Antibody Fv variants against a PbsX family transcriptional regulator

The target is a PbsX family transcriptional regulator from Cupriavidus.

Target sequence: MGFASALPMTLRENFGGALRTVRRFRKAPQEALDVVSSRTYVSSLERGLKSPTLDKIDSLAEALNVHPLTLVALTYLRSRTRSEQRAILEKVRSQLEELSKFEKKQRTEP

Starting Fv, numbered sequentially along each chain: VH: QVQLQESGPGLVKPSQTLSLTCSFSGFSLSKLGPAAGWIRQPSGKGLEWLAHIRRYGVKQYNPSLKSRLTISKDTSKNQVSLKITSVTAADTAVYFCAHINSPFFAYDYWGQGTLVTVSS VL: DIQMTQSTSSLSASVGDRVTITCRASQSIGRSLNWYQQKPGKAVKLLIYYASNLQSGVPSRFSGSGSGTDYTLTISSLQQEDFATYFCQQDRGSSWTFGQGTKLEIK

Computed backbone of the complex, before any changes:
Amino acid sequence: MGFASALPMTLRENFGGALRTVRRFRKAPQEALDVVSSRTYVSSLERGLKSPTLDKIDSLAEALNVHPLTLVALTYLRSRTRSEQRAILEKVRSQLEELSKFEKKQRTEP
Amino acid sequence: QVQLQESGPGLVKPSQTLSLTCSFSGFSLSKLGPAAGWIRQPSGKGLEWLAHIRRYGVKQYNPSLKSRLTISKDTSKNQVSLKITSVTAADTAVYFCAHINSPFFAYDYWGQGTLVTVSS
Amino acid sequence: DIQMTQSTSSLSASVGDRVTITCRASQSIGRSLNWYQQKPGKAVKLLIYYASNLQSGVPSRFSGSGSGTDYTLTISSLQQEDFATYFCQQDRGSSWTFGQGTKLEIK
Repeated sequence: MGFASALPMTLRENFGGALRTVRRFRKAPQEALDVVSSRTYVSSLERGLKSPTLDKIDSLAEALNVHPLTLVALTYLRSRTRSEQRAILEKVRSQLEELSKFEKKQRTEP
Repeated sequence: QVQLQESGPGLVKPSQTLSLTCSFSGFSLSKLGPAAGWIRQPSGKGLEWLAHIRRYGVKQYNPSLKSRLTISKDTSKNQVSLKITSVTAADTAVYFCAHINSPFFAYDYWGQGTLVTVSS
Repeated sequence: DIQMTQSTSSLSASVGDRVTITCRASQSIGRSLNWYQQKPGKAVKLLIYYASNLQSGVPSRFSGSGSGTDYTLTISSLQQEDFATYFCQQDRGSSWTFGQGTKLEIK
């Protein structure tokens, strides 16, 4: 099974691809997600026809036994080279560190 | 204080259905209710995972026992329940419930366990 | 589907000893491995999650390591209260399975 077309993909299409990838990694058919979503809705997500809410991302990730951040990260990373993926993940890590320090200062400053 | 308390029948006759309930207290309640698993231990033996149910209701079962197991939760009562049908002497064990704390899937708090004996 | 093996069922050791307990997975589980302590009459206690993270309230003499298929729990200086049975457990697959346990006994 090859990758999608070389043309740029929408965010919804990338999420759909990411969801399919994780589902195949877990060897789960679309029906395995029935506890959290209808088969029609899962199919729509995988085809890039719908955009999931945060709660839906959380529930789908739970059903597939991955962290929801993995599903979101894959959505943004699947169109990137490995070098770009590492750089993006490092930027996220660095920004989270800065935000953590900022929140800590707010609790201790008048 | 986080507390889990198993409740069960103590004694069950062969071929009957064993029903177990785990009650949670001392937790901040999510609108989704508790996430928990059931683990059993026959006397002098190791731990055997039975089933768990997660925040959104995703259930997973020990495949060797799956046809006999039903896990469910009651969010309004803050309870997780397990039923085991068609019990035999092999189902005699101490039954534990244990909490699953996202985002890691470890069992971070356990009940004290409840002994269930299957006896003719 | 994923089997966990603790090849040693029983260990004898003295207070002060460095003790290592091993666990092997039948296939790669990455870092999806947890360690538990069980004492008679007590609730089971989580020690280590995600291979190497110490659970809150667990003494720092406990540590975990490993990735892939081979994992260890180490107690750097054994205390009297550490005599117990230790279980590993994987949470990678669709079923969460325990090792058989390693009983740590006083020599």

All structures and effects described here are computed predictions, and none has been confirmed by experiment.

(1) The first design makes the replacement VH R54H in CDR-H2, where the arginine lies against target Glu62, forms a salt bridge with it and hydrogen-bonds to its backbone. The change is predicted to weaken binding, so the starting Fv remains the incumbent, the best design so far. The variant cannot be placed reliably on the target. Histidine, being shorter and mostly uncharged, may be unable to reproduce the arginine's contacts.

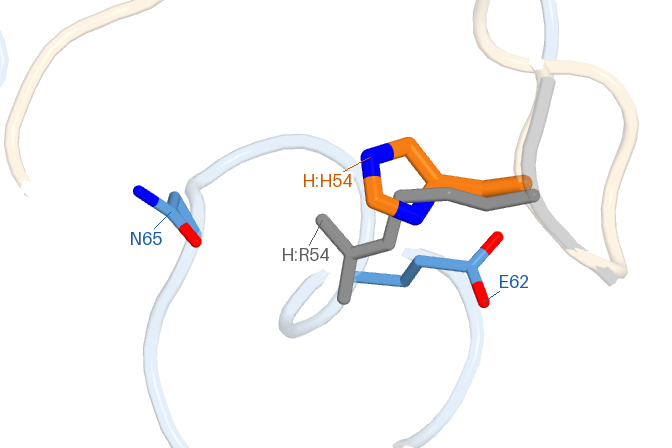
VH R54H beside target Glu62 and Asn65, with the old side chain in gray, the new one in orange and target residues in blue. Here and below, any dashes link polar atoms that lie close in one sampled model; only those that persist from model to model count as bonds in the text.

(2) VL S94F replaces a CDR-L3 serine that has no consistent contact with the target. It is expected to enhance affinity, and this design becomes the incumbent. The phenylalanine rests against target Arg26, Ala28, Pro29, Leu64 and Asn65, probably covering surface that serine leaves exposed. Elsewhere, VL Arg92 and Gly93 gain backbone hydrogen bonds to target Arg26 and Asn65, respectively. Framework VH Lys66 gains a salt bridge to target Glu31, while VH Arg54 loses its bridge to target Glu62.

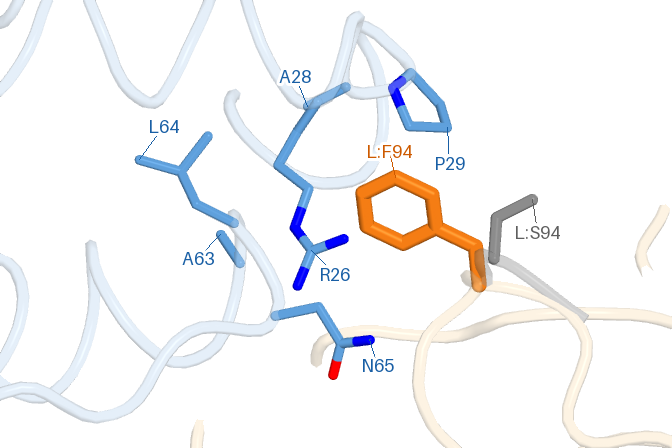
VL S94F among target Arg26, Ala28, Pro29, Leu64 and Asn65.

(3) This design combines VH K31T and VH Y56R. The CDR-H1 lysine makes no persistent contact, whereas the CDR-H2 tyrosine lies along target Asp58, Ser59 and Glu62, with a hydrogen bond to Asp58 and a backbone hydrogen bond to Glu62. The pair gives a predicted loss and is not kept. VH Arg56 forms salt bridges with target Asp55 and Asp58, but VH Arg55 loses its bridge to target Glu62, and VH Thr31 stays unengaged. Charge pairing may not compensate for the missing ring, although neither replacement is isolated.

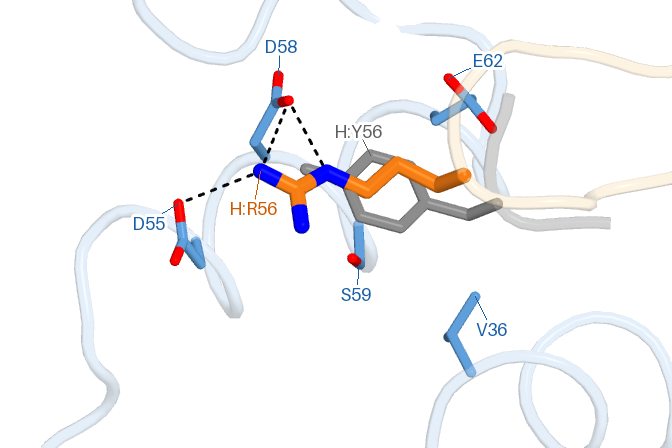
VH Y56R with target Asp55, Asp58, Ser59 and Glu62.

(4) VH R54S shortens the arginine that still contacts target Glu62 and hydrogen-bonds to its backbone. The replacement is predicted to be strongly deleterious, and the incumbent stands. No dependable binding geometry emerges. Since the incumbent already lacks a salt bridge at this position, the arginine's reach and hydrogen bonding may be what serine fails to supply.

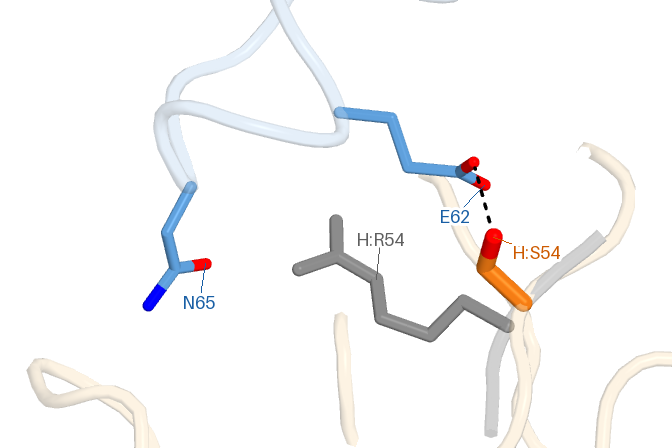
VH R54S near target Glu62 and Asn65.

(5) VL R92W alters a CDR-L3 arginine that makes backbone hydrogen bonds to target Arg26 and Asn65 while holding its positive charge close to that of Arg26. The modelled interaction gets stronger, and the replacement is carried forward. Tryptophan preserves those bonds and settles against target Phe25 and Arg26, plausibly exchanging repulsion for aromatic packing. VH Val58 also gains contact with target Ala32 and Val35, though the bridge from VH Arg55 to target Glu62 disappears.

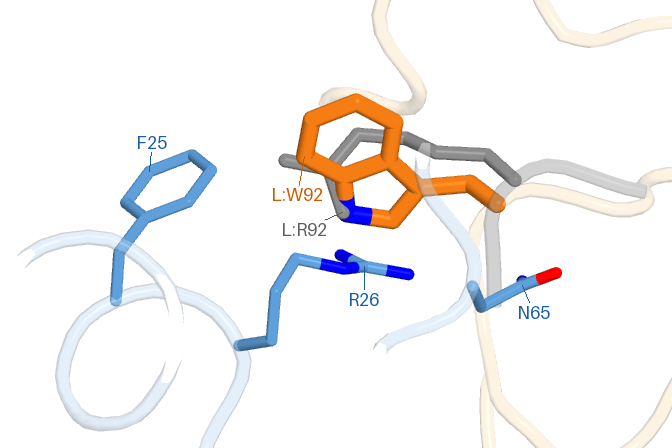
VL R92W with target Phe25, Arg26 and Asn65.

(6) VL D91N removes the charge from a CDR-L3 residue that has a backbone hydrogen bond to target Asn65. The effect is predicted to be neutral, and the incumbent keeps aspartate. Asparagine makes the same bond, which suggests that this contact does not depend on side-chain charge.

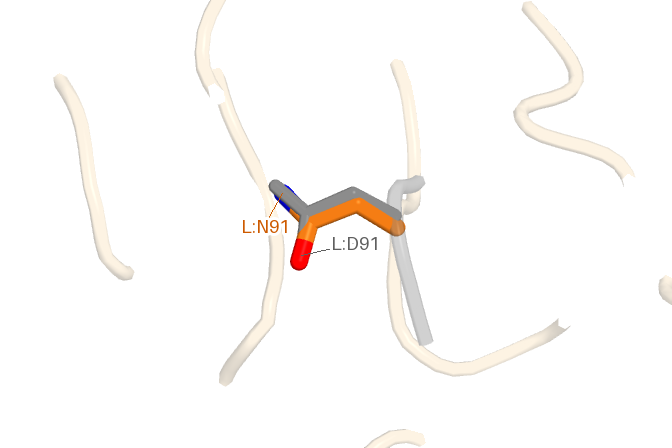
VL D91N, with no target residue near enough to be drawn.

(7) VL F94M replaces the ring that contacts target Arg26, Ala28, Pro29, Leu64 and Asn65. This is expected to reduce affinity and is not adopted. Methionine reaches only target Arg26 and Leu64, and VH Val58, VH Phe105 and VL Trp92 also lose packing contacts. A flexible chain apparently fills this site less well than a broad, flat ring.

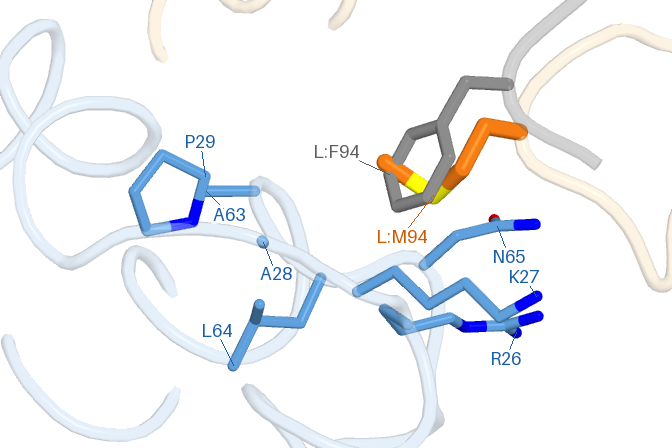
VL F94M among target Arg26, Ala28, Pro29, Leu64 and Asn65.

(8) VH P103S changes a CDR-H3 proline that only grazes target His67. Predicted binding is essentially unchanged, and the incumbent is retained. Serine is just as peripheral, which may explain the tolerance, although VH Val58 no longer contacts target Ala32 and VL Trp92 loses its packing against target Arg26.

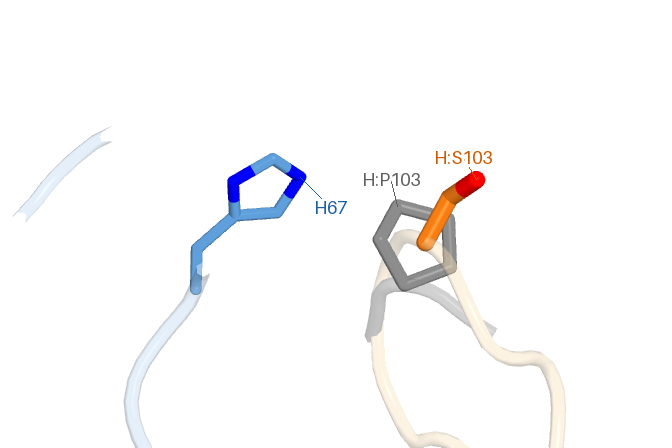
VH P103S beside target His67.

(9) VH P103S, at the fringe of target His67, is now paired with VL F94Y, at the ring lying between target Arg26, Ala28, Pro29, Leu64 and Asn65. The combination is predicted to be beneficial, and both replacements enter the incumbent. Tyrosine keeps the ring contacts and adds hydrogen bonds to the backbone of target Arg26 and Leu64, while the serine remains marginal. Because VH P103S alone appears neutral in design 8, the new hydroxyl is the likely source of the gain.

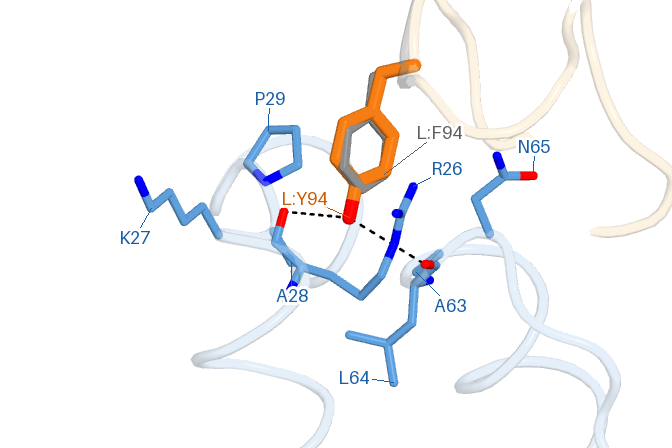
VL F94Y among target Arg26, Ala28, Pro29, Leu64 and Asn65.

(10) VH Y56N puts a small amide in place of the tyrosine spanning target Asp58, Ser59 and Glu62. A large predicted loss results, so tyrosine stays. Asparagine hydrogen-bonds to target Asp58 and Glu62 but no longer lies against Asp58. VH Val58 loses contact with target Ala32 and Val35, and VL Tyr94 loses its bond to target Arg26. Hydrogen bonding alone seems a poor substitute for the ring.

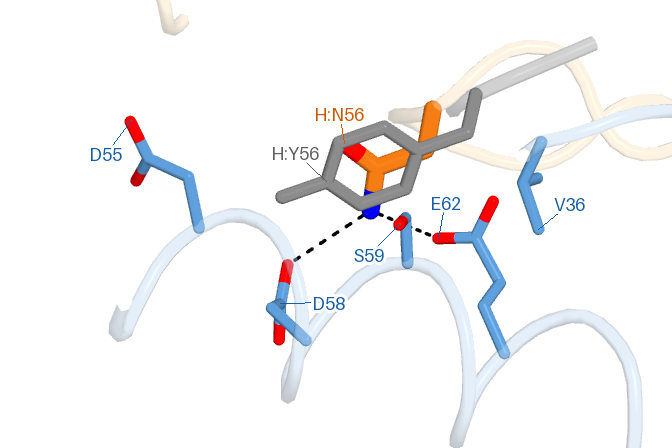
VH Y56N facing target Asp58, Ser59 and Glu62.

(11) VH R54S is made in the current incumbent, where the arginine contacts target Glu62 and hydrogen-bonds to target Asn65. It is predicted to weaken binding greatly and is discarded. Serine touches and hydrogen-bonds to target Glu62, and VH Arg55 regains its bridge there, but the link to Asn65 is gone. VH Val58 loses packing and VL Tyr94 loses its bond to target Arg26, suggesting that the long arginine helps seat both loops.

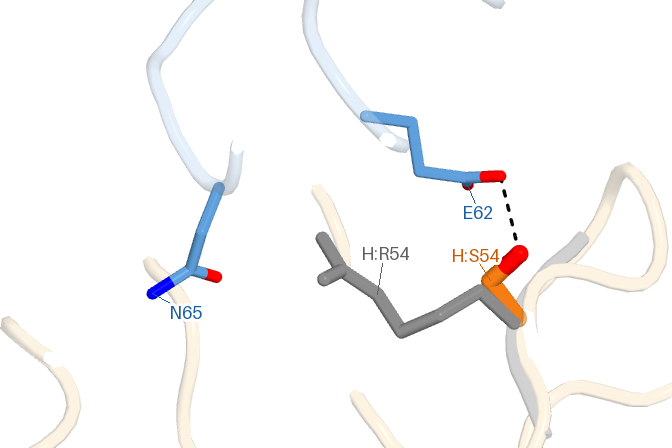
VH R54S with target Glu62 and Asn65.

(12) VH Y56R and VL Y94F together replace the tyrosine along target Asp58, Ser59 and Glu62 and the tyrosine bonded to the backbone of target Arg26 and Leu64. The modelled interaction gets weaker, and neither is kept. VH Arg56 again pairs with target Asp55 and Asp58, while VL Phe94 lacks the hydroxyl bonds and here misses target Ala28 and Pro29. Designs 3 and 9 suggest that both changes could contribute, but their shares are unresolved.

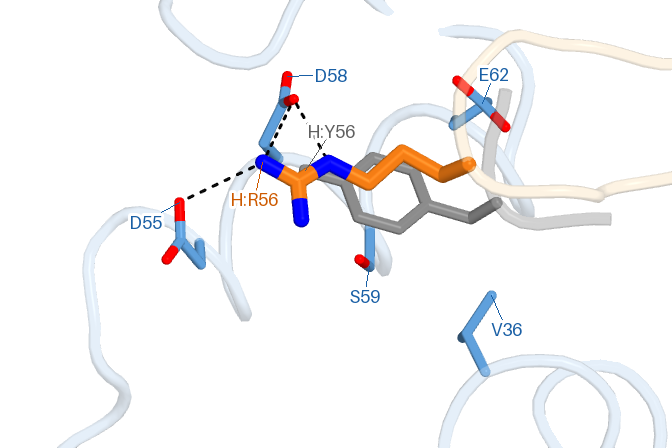
VH Y56R facing target Asp55, Asp58, Ser59 and Glu62.

(13) VH Y56V introduces a small nonpolar residue where tyrosine covers target Asp58, Ser59 and Glu62. The replacement is expected to reduce affinity, leaving the incumbent in place. Valine retains the contacts with target Ser59 and Glu62 but does not reach Asp58. Its cost is smaller than that of asparagine, perhaps because it preserves some nonpolar packing and leaves neighbouring contacts intact.

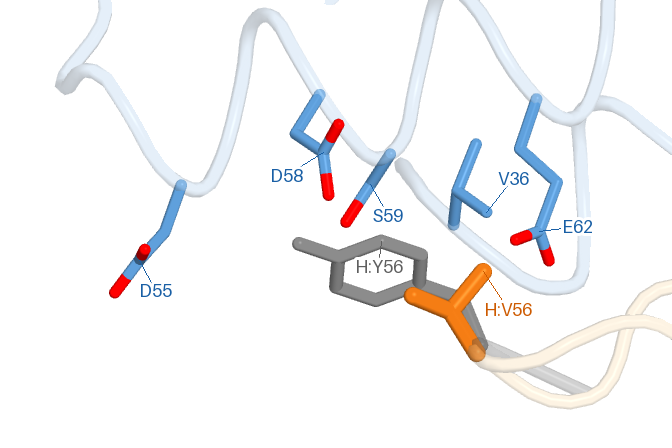
VH Y56V near target Asp58, Ser59 and Glu62.

(14) VH R55S replaces a CDR-H2 arginine with a salt bridge to target Asp58 and a backbone hydrogen bond to target Glu62. It is predicted to be deleterious and is not carried forward. Serine keeps only the backbone bond, and VH Val58, VH Phe105 and VL Tyr94 also lose contacts. A positive side chain probably suits this acidic face of the target helix.

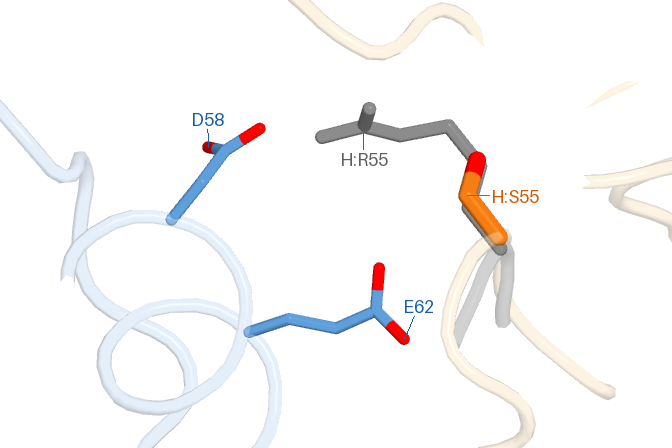
VH R55S with target Asp58 and Glu62.

(15) This design joins VH Y56E, at the tyrosine against target Asp58, Ser59 and Glu62, with VL G93L, at a glycine with a backbone hydrogen bond to target Asn65. The modelled interaction becomes much weaker, and the incumbent stands. Glutamate brings negative charge close to target Asp55 and Asp58. Leucine touches target Arg26, Ala28 and Leu64, but VL positions 92 and 93 lose their bonds to target Asn65. Repulsion and a disturbed CDR-L3 backbone are both plausible causes, and this design cannot separate them.

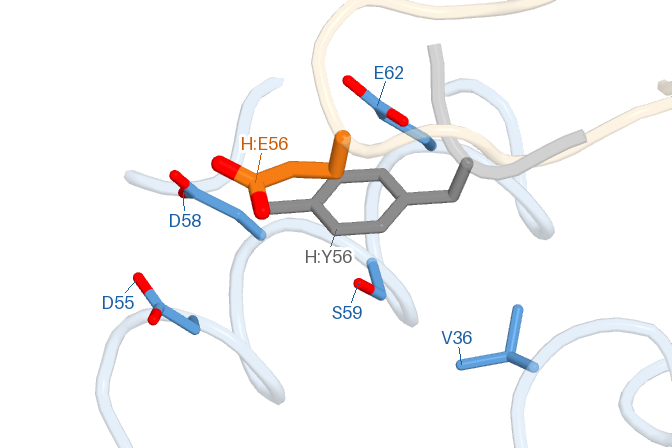
VH Y56E with target Asp55, Asp58, Ser59 and Glu62.

(16) VH S103V exchanges the serine that lightly brushes target His67. The outcome is a predicted loss, so serine is retained. Valine makes similarly slight contact, which does not explain the result. An indirect effect is possible, since VH Val58 parts from target Ala32, VH Phe105 parts from target Asn65, and VL Tyr94 loses its bond to target Arg26.

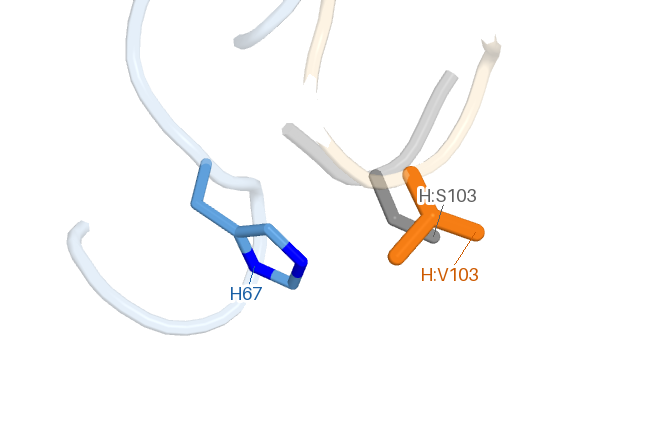
VH S103V beside target His67.

(17) VH Y56Q substitutes glutamine for the tyrosine that hydrogen-bonds to target Asp58 and extends over Ser59 and Glu62. Affinity is expected to fall sharply, and the design is set aside. Glutamine reproduces the tyrosine's contact pattern, yet VH Val58 loses target Ala32 and Val35, and VH Phe105 shifts from target Asn65 to His67. The aromatic surface may position the loop in a way that an amide cannot.

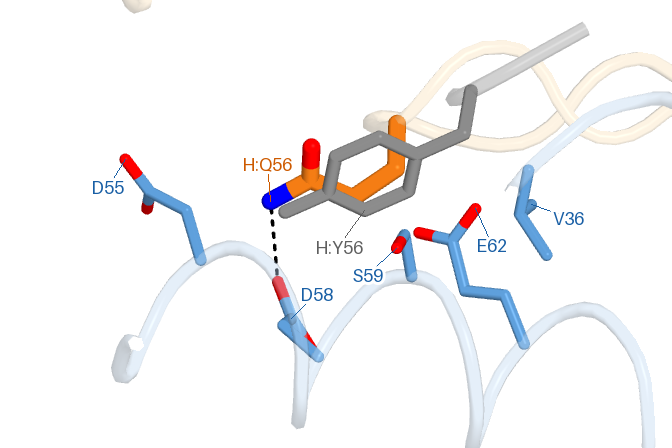
VH Y56Q facing target Asp58, Ser59 and Glu62.

(18) VH F105V shortens a CDR-H3 side chain that rests against target Asn65 and Val66. The replacement is predicted to be neutral, and the incumbent is unchanged. Valine has no lasting contact with the target, so the phenylalanine's contacts appear to contribute little.

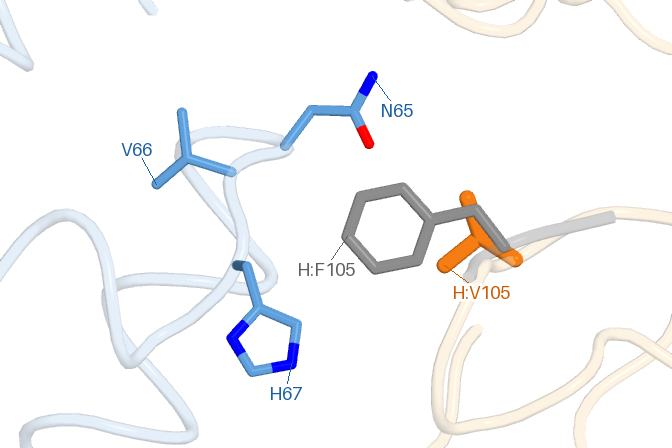
VH F105V near target Asn65, Val66 and His67.

The best design overall is design 9, which carries VH P103S, VL R92W and VL S94Y relative to the start. Its interface is modelled with confidence, and it is predicted to bind far more strongly than the starting Fv.

Final sequence: VH: QVQLQESGPGLVKPSQTLSLTCSFSGFSLSKLGPAAGWIRQPSGKGLEWLAHIRRYGVKQYNPSLKSRLTISKDTSKNQVSLKITSVTAADTAVYFCAHINSSFFAYDYWGQGTLVTVSS VL: DIQMTQSTSSLSASVGDRVTITCRASQSIGRSLNWYQQKPGKAVKLLIYYASNLQSGVPSRFSGSGSGTDYTLTISSLQQEDFATYFCQQDWGYSWTFGQGTKLEIK

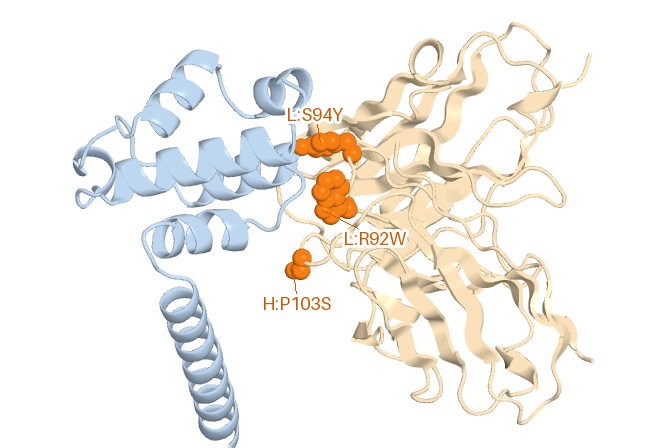
The final complex, with the target in pale blue, the Fv in pale orange and side chains that differ from the start as orange spheres.

The predictions favor an interface carried by CDR-H2 and CDR-L3. Against the acidic target helix bearing Asp55, Asp58 and Glu62, they favor long, positive arginines at VH 54 and 55 and a tyrosine at VH 56, with VH Val58 adding nonpolar contact nearby. Against target Phe25 to Pro29, Leu64 and Asn65, they favor aromatic side chains: tryptophan at VL 92 and tyrosine at VL 94, whose hydroxyl can reach the target backbone. VL Gly93 lies between them, in a stretch that makes backbone hydrogen bonds to target Asn65.

The predictions disfavor shorter residues at VH 54 or 55, amides or valine at VH 56, methionine at VL 94 and valine at VH 103. Charged residues at VH 56 and leucine at VL 93 also look unfavorable, although they appear only alongside other replacements, and a positive charge beside target Arg26 is probably best avoided. There is more latitude at VL 91, which tolerates asparagine, VH 103, which accepts proline or serine, and VH 105, which tolerates valine.